Antibody Fv design against Bacillus DoxX

The target was DoxX from Bacillus: MNYKEKEFTLDLKEKIINIEQKLRNVSVQLLQKYAPLFVKKDMELFIELEKSKKDTFEIGYKSSILLAVTDAQGDMIDFYTIPIWECNRHFFGLPVSINLPGSKVMGELIDESEKDIQIELREHLEEFLELPD

The starting Fv, numbered sequentially along each chain, was: VH: EVQLQESGPSLVKPSQTLSLTCSVTGDSVTSHFWSWIRKFPGNKLEYMGYISPQGNTYYHPSLKSRISITRDTSKNQYYLQLNSVTTEDTATYYCARPGLQYWGQGTSVTVSS VL: DIVLTQSPATLSVTPGDSVSLSCRASQSVGDILHWYQQKSHESPRLLIKYASYRLSGIPSRFSGSGSGTDFTLSINSVETEDFGMYFCQQRLTRPTTFGGGTKLEIK

Folding the sequences together gives this model.
Amino acid sequence: MNYKEKEFTLDLKEKIINIEQKLRNVSVQLLQKYAPLFVKKDMELFIELEKSKKDTFEIGYKSSILLAVTDAQGDMIDFYTIPIWECNRHFFGLPVSINLPGSKVMGELIDESEKDIQIELREHLEEFLELPD
Amino acid sequence: EVQLQESGPSLVKPSQTLSLTCSVTGDSVTSHFWSWIRKFPGNKLEYMGYISPQGNTYYHPSLKSRISITRDTSKNQYYLQLNSVTTEDTATYYCARPGLQYWGQGTSVTVSS
Amino acid sequence: DIVLTQSPATLSVTPGDSVSLSCRASQSVGDILHWYQQKSHESPRLLIKYASYRLSGIPSRFSGSGSGTDFTLSINSVETEDFGMYFCQQRLTRPTTFGGGTKLEIK
Repeated sequence: MNYKEKEFTLDLKEKIINIEQKLRNVSVQLLQKYAPLFVKKDMELFIELEKSKKDTFEIGYKSSILLAVTDAQGDMIDFYTIPIWECNRHFFGLPVSINLPGSKVMGELIDESEKDIQIELREHLEEFLELPD
Repeated sequence: EVQLQESGPSLVKPSQTLSLTCSVTGDSVTSHFWSWIRKFPGNKLEYMGYISPQGNTYYHPSLKSRISITRDTSKNQYYLQLNSVTTEDTATYYCARPGLQYWGQGTSVTVSS
Repeated sequence: DIVLTQSPATLSVTPGDSVSLSCRASQSVGDILHWYQQKSHESPRLLIKYASYRLSGIPSRFSGSGSGTDFTLSINSVETEDFGMYFCQQRLTRPTTFGGGTKLEIK
């Protein structure tokens, strides 16, 4: 879902924070379920909710779920992310780093439900566990 | 193969900023999570935080207002900055890769007048 | 924060004794609990991950058990090189936390 800067209200901020917290909880549940299965294959699973900045409405803010897998030596072998919320400046629909005349701040919020994200993550995790390495 | 080495001052005055460097060899500082952990006198360990492969950071809530973890990909190093130190920040500081098979040797830091 | 309580704080033994070190979590951490050894003037050494998975190169006299809130590190027939500090750690939820440690010392 796309939001204009005028829509950056306290209610929207609370909605985003609530979604981030629910998805953090999903990450903890999946880590608890799947991490032991990865260790049996001499791998290690990491699932983290990450935020690039402190303020949800700060230009350049991005939150995401990061899924990472390492091998027996601790080397990274897979890396998967799902964006949750991004707040960026745009000029005619293109992201820009500077405040150009006519540019505007816009936000993009994840459309999928908590259940759909949980299913997507599980499918990725289970597909990876079937890989030969 | 992977080696981590802490460097920085062994003595810092109260209210100043503690700055430490971890030099990484045998791996890229952008290809994993990289952590700072400290051990207080009395053998208590505290996980301070990490920098992720994407460059995002996580900080222990008790340190969140004073801590910064950054990296320099061209030098293959990552850094700890702890502002406004007190004598309670006296500890041995370790850099480590989560999975925690790889630790630096640790660097002892004393905060004293 | 999840508090990990290790007991006893100190355990005095003779080489050849078998011992058990306890770690109790304030809430369930599933199997996401790890054990470290730290000898004087050394960095921590990972022994056991995920409650029971011994790392390659760790002697078979070390074993781990438990799930949820109650975990045990067992050392069958302690050797002189085993004396030092032992820490548990959980990594299920942030902040990652360590136990207060158990000192294993010679009697």

All structures and outcomes here are computed predictions, and none was measured in an experiment.

Trial 1. Heavy Y50F changed a CDR-H2 tyrosine that lay against target E48 and hydrogen-bonded to it. The replacement left the predicted hold on the target far looser than that of the starting design, the current lead. The variant could not be placed reliably. Phenylalanine lacks only the hydroxyl, so this acidic stretch of target strand probably needed a polar partner.

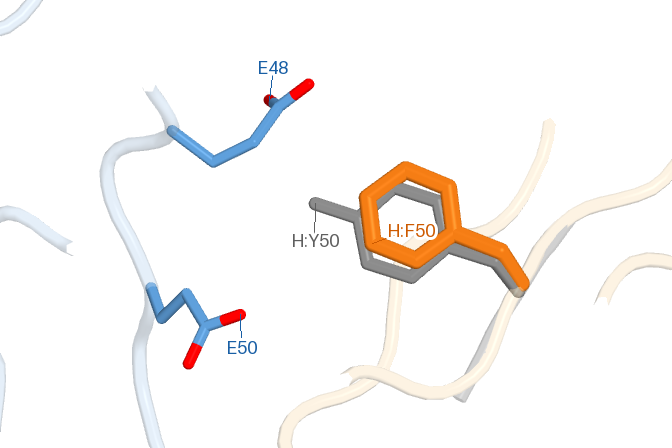
Heavy Y50F laid onto the earlier pose near target E48 and E50, with the old side chain gray, the new one orange and target residues blue. Here and below, any dashes link polar atoms that lie close in one sampled model; the discussion ignores those that don't recur across predictions.

Trial 2. Heavy S31I + N56H + R97Q altered three loops. S31 had grazed target M76, N56 had hydrogen-bonded to target E50 and touched S52, and R97 had engaged target Q73, G74 and D75. In this variant, the modelled interaction was greatly weakened. No dependable pose emerged. Losing the salt bridge to D75 was a plausible cause, but the three effects could not be separated.

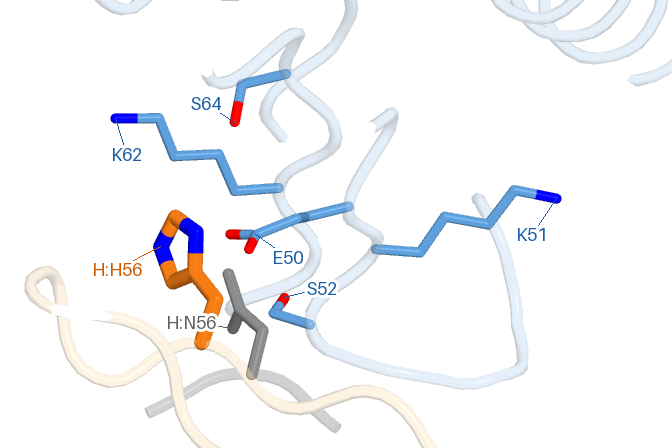
Heavy N56H with target E50, K51, S52, K62 and S64.

Trial 3. Heavy F33V shrank a CDR-H1 residue that rested on target F46, E48 and L66. It seemed to leave predicted affinity much lower than that of the current lead. The binding position became uncertain, perhaps because valine was too short to reach the hydrophobic face of the target's strands.

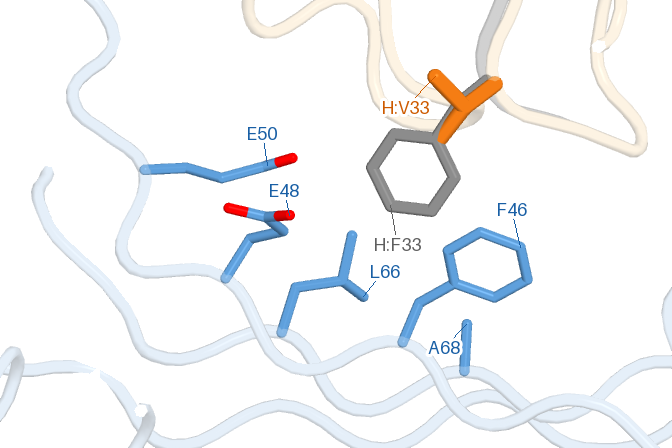
Heavy F33V laid onto the earlier pose, with target F46, E48, E50, L66 and A68.

Trial 4. Heavy S52R replaced a small CDR-H2 residue that hydrogen-bonded to target E50. The computed grip became far looser, with no trustworthy pose. Although arginine complements glutamate in charge, it was probably too long for the space.

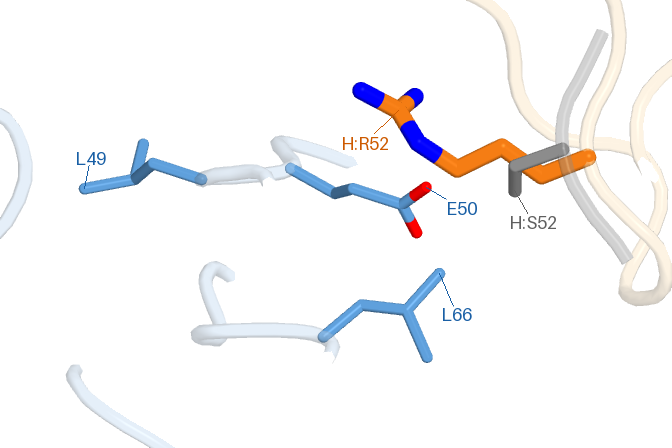
Heavy S52R laid onto the earlier pose, with target L49, E50 and L66.

Trial 5. Heavy S31R + heavy Y50R + light R94V changed the serine near target M76 and two partners of target E48. Light R94 had formed a salt bridge with E48 and bonded to the target L49 backbone, while sitting near the like-charged target R24. The predicted interaction was weakened. Heavy R50 formed salt bridges with E48 and E50, but heavy R31 only brushed M76, light V94 only brushed R24, and heavy F33 lost contact with E48. The new charge pairs apparently did not repay the losses, and the starting design stayed in the lead.

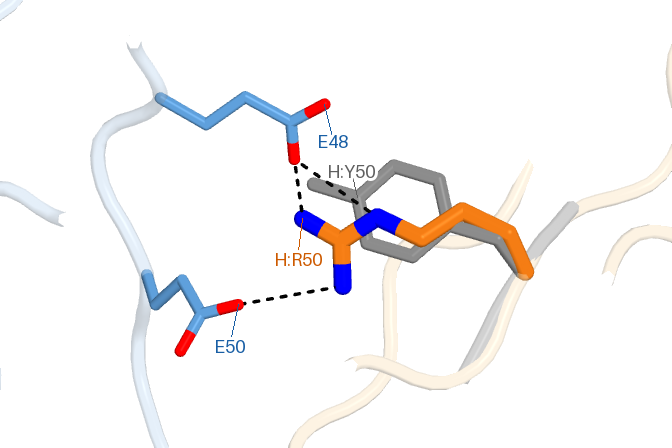
Heavy Y50R with target E48 and E50.

Trial 6. Heavy H32R changed a CDR-H1 histidine that touched target F46 and T70 and hydrogen-bonded to the G74 backbone. Predicted affinity came out much lower, and the complex could not be modelled with confidence. Even with acidic target D75 nearby, this site seemed to suit a more compact polar group.

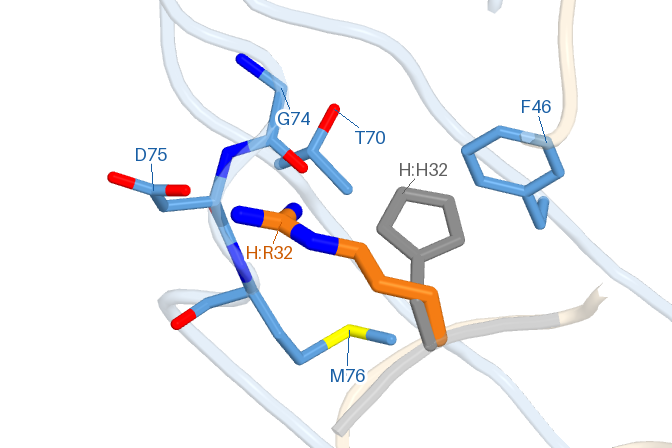
Heavy H32R laid onto the earlier pose, with target F46, T70, G74, D75 and M76.

Trial 7. Heavy P98L replaced a CDR-H3 proline that scarcely reached target F46. It left the predicted hold far tighter, and the variant became the current lead. Leucine sat against the F46 ring, probably burying hydrophobic surface that proline had left poorly covered. Its neighbours adjusted: heavy H32 traded target T70 for M76, and heavy F33 left target F46 and E48 and gained F79.

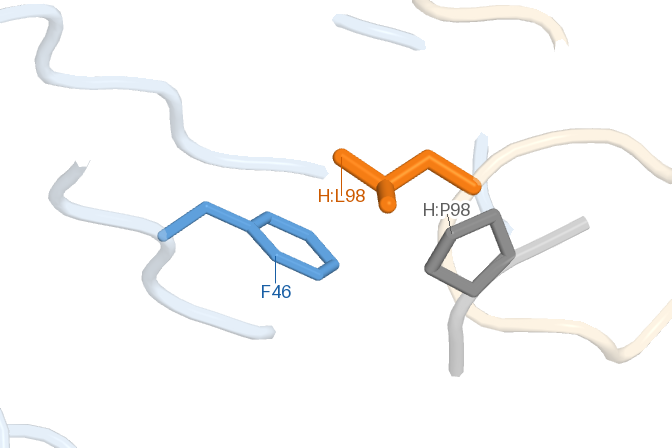
Heavy P98L with target F46.

Trial 8. Heavy R97A, made with L98 in place, removed a CDR-H3 side chain that formed a salt bridge with target D75; the residue also hydrogen-bonded to the Q73 and G74 backbone. The modelled interaction was greatly weakened, leaving no reliable pose. This single change suggested that arginine anchored the target loop, and that its loss could have contributed in trial 2.

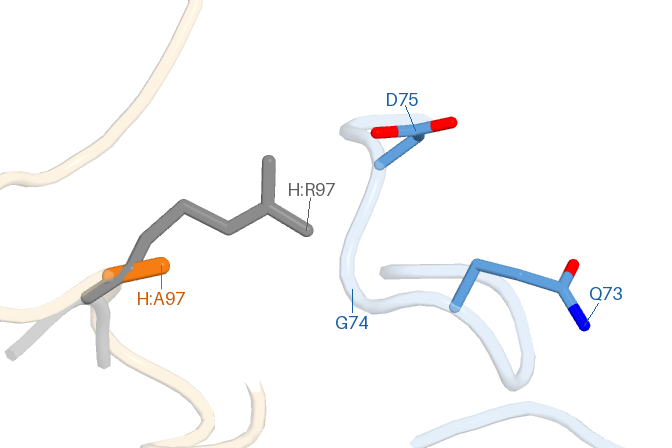
Heavy R97A with target Q73, G74 and D75.

Trial 9. Heavy H32N changed the histidine that now lay against target M76 while still bonding to the G74 backbone. It appeared to leave predicted affinity about where it was, and the current lead was kept. Asparagine made both contacts, suggesting that a compact hydrogen-bonding group was enough. Elsewhere, small gains at target A68 and Q73 accompanied lost hydrogen bonds from heavy S52 and Y102.

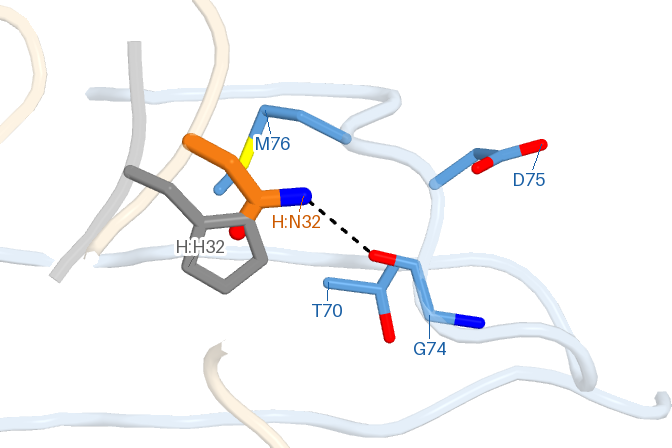
Heavy H32N with target T70, G74, D75 and M76.

Trial 10. Light L92A trimmed a CDR-L3 leucine that rested on V28 and Q32 of a target helix. The computed hold was looser than the current lead's. Alanine only skimmed target V28, L31 and Q32, and light T93 lost V28 too. Light I32 and R91 gained contacts, but these apparently could not replace leucine's hydrophobic coverage of the helix.

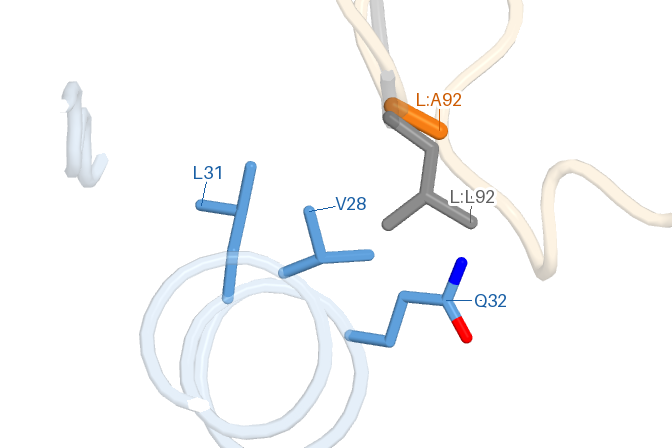
Light L92A with target V28, L31 and Q32.

Trial 11. Heavy H32A + heavy L98Y + light R94N changed the partners of target G74 and M76, of F46, and of E48 and L49, respectively. The predicted interaction was greatly weakened. Heavy Y98 still met F46, and both it and light N94 hydrogen-bonded to E48. However, heavy A32 lost the G74 bond and most contact with M76, the light-chain salt bridge to E48 disappeared, and heavy S52 released target E50. These losses plausibly outweighed the new bonds, though no one replacement could be blamed.

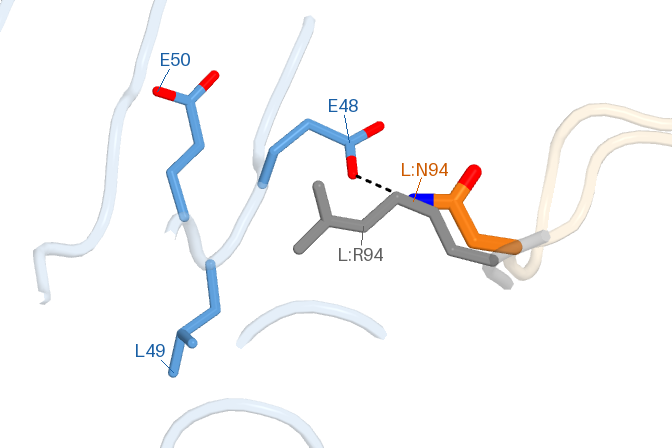
Light R94N with target E48, L49 and E50.

Trial 12. Heavy P53T replaced a CDR-H2 proline lying against target F79. Expected affinity fell far below that of the current lead, and no convincing pose was found. Proline may have both stiffened the loop and offered a nonpolar surface to the aromatic ring, jobs that threonine would do poorly.

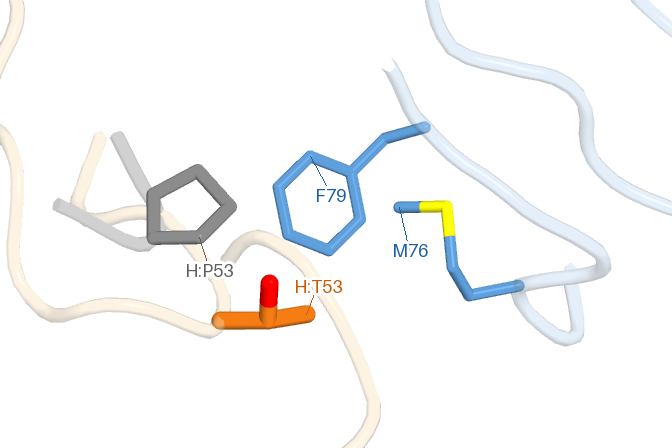
Heavy P53T with target M76 and F79.

Trial 13. Heavy S52N + heavy Q101W + light T93M changed a serine bonded to target E50, a glutamine at the fringe of the target's A72–G74 loop, and a threonine touching target V28. The predicted hold stayed about as it was, so none was carried forward. Heavy N52 kept the E50 bond, light M93 kept V28, and heavy W101 lay across the loop, while heavy Y102 lost its bond to target Q73. The added contact brought no evident net benefit.

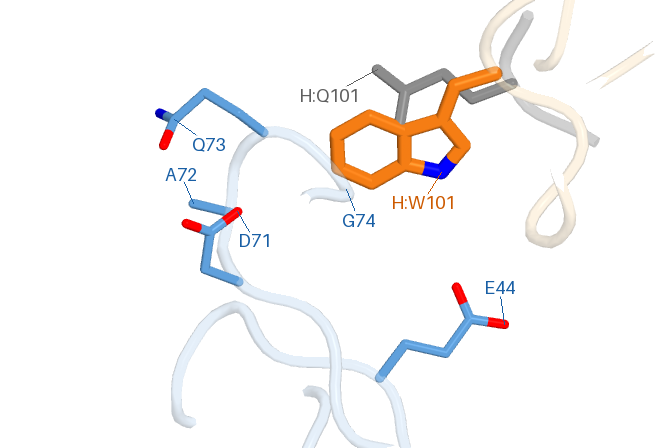
Heavy Q101W with target E44, D71, A72, Q73 and G74.

Trial 14. Heavy F33I + heavy S52N + light R94M changed the phenylalanine now touching target L66, M76 and F79, the serine bonded to target E50, and the arginine paired with target E48. The modelled interaction was strengthened, and this variant became the current lead. Heavy I33 retained L66 and M76, while heavy N52 kept the E50 bond and reached L66 and F79. Light M94 lay against E48 without a salt bridge, and heavy Q54 gained a hydrogen bond to target T81. Isoleucine may have succeeded where valine had not because it is longer, or because heavy L98 now covered target F46. The gain could be credited only to the three replacements together.

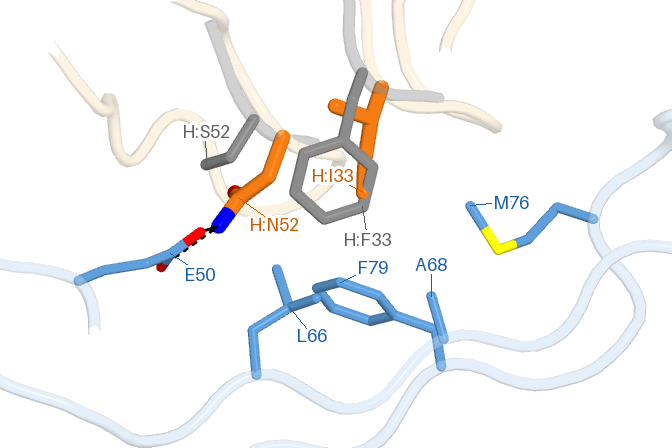
Heavy F33I + S52N with target E50, L66, A68, M76 and F79.

The best design, predicted to bind far better than the start and with a confidently modelled interface, carried heavy F33I + S52N + P98L and light R94M: VH: EVQLQESGPSLVKPSQTLSLTCSVTGDSVTSHIWSWIRKFPGNKLEYMGYINPQGNTYYHPSLKSRISITRDTSKNQYYLQLNSVTTEDTATYYCARLGLQYWGQGTSVTVSS VL: DIVLTQSPATLSVTPGDSVSLSCRASQSVGDILHWYQQKSHESPRLLIKYASYRLSGIPSRFSGSGSGTDFTLSINSVETEDFGMYFCQQRLTMPTTFGGGTKLEIK

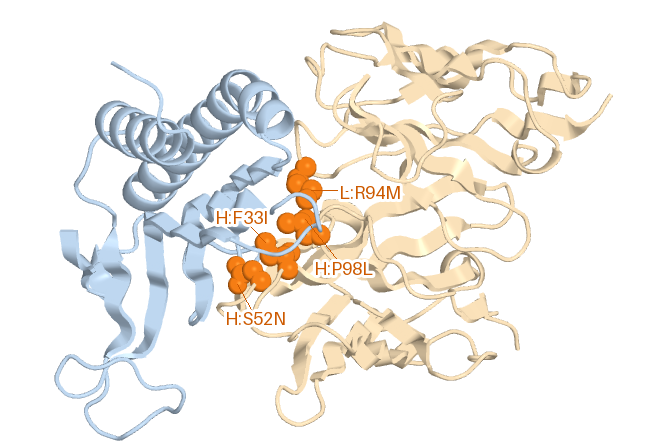
The whole final complex, with the target pale blue, the binder pale orange and the side chains that differ from the start as orange spheres.

Against this target, the predictions favor hydrophobic coverage bordered by well-fitted polar contacts. The clearest gain came from leucine at heavy 98 against target F46. The patch of target L66, M76 and F79 suited a sizeable nonpolar residue at heavy 33 and proline at heavy 53, while the helix around target V28 suited leucine at light 92. Among polar positions, the models favor arginine at heavy 97 for target D75 and its loop, tyrosine at heavy 50 for target E48 or E50, histidine or asparagine at heavy 32, and serine or asparagine at heavy 52. The salt bridge from light 94 was dispensable in the final combination. Light K49, Y50 and R91 also engaged target E44, but were never varied.

The predictions argue against shortening the hydrophobic contacts too far, removing the heavy Y50 hydroxyl or the heavy R97 side chain, and putting arginine at heavy 32 or 52 merely because an acidic target residue is near.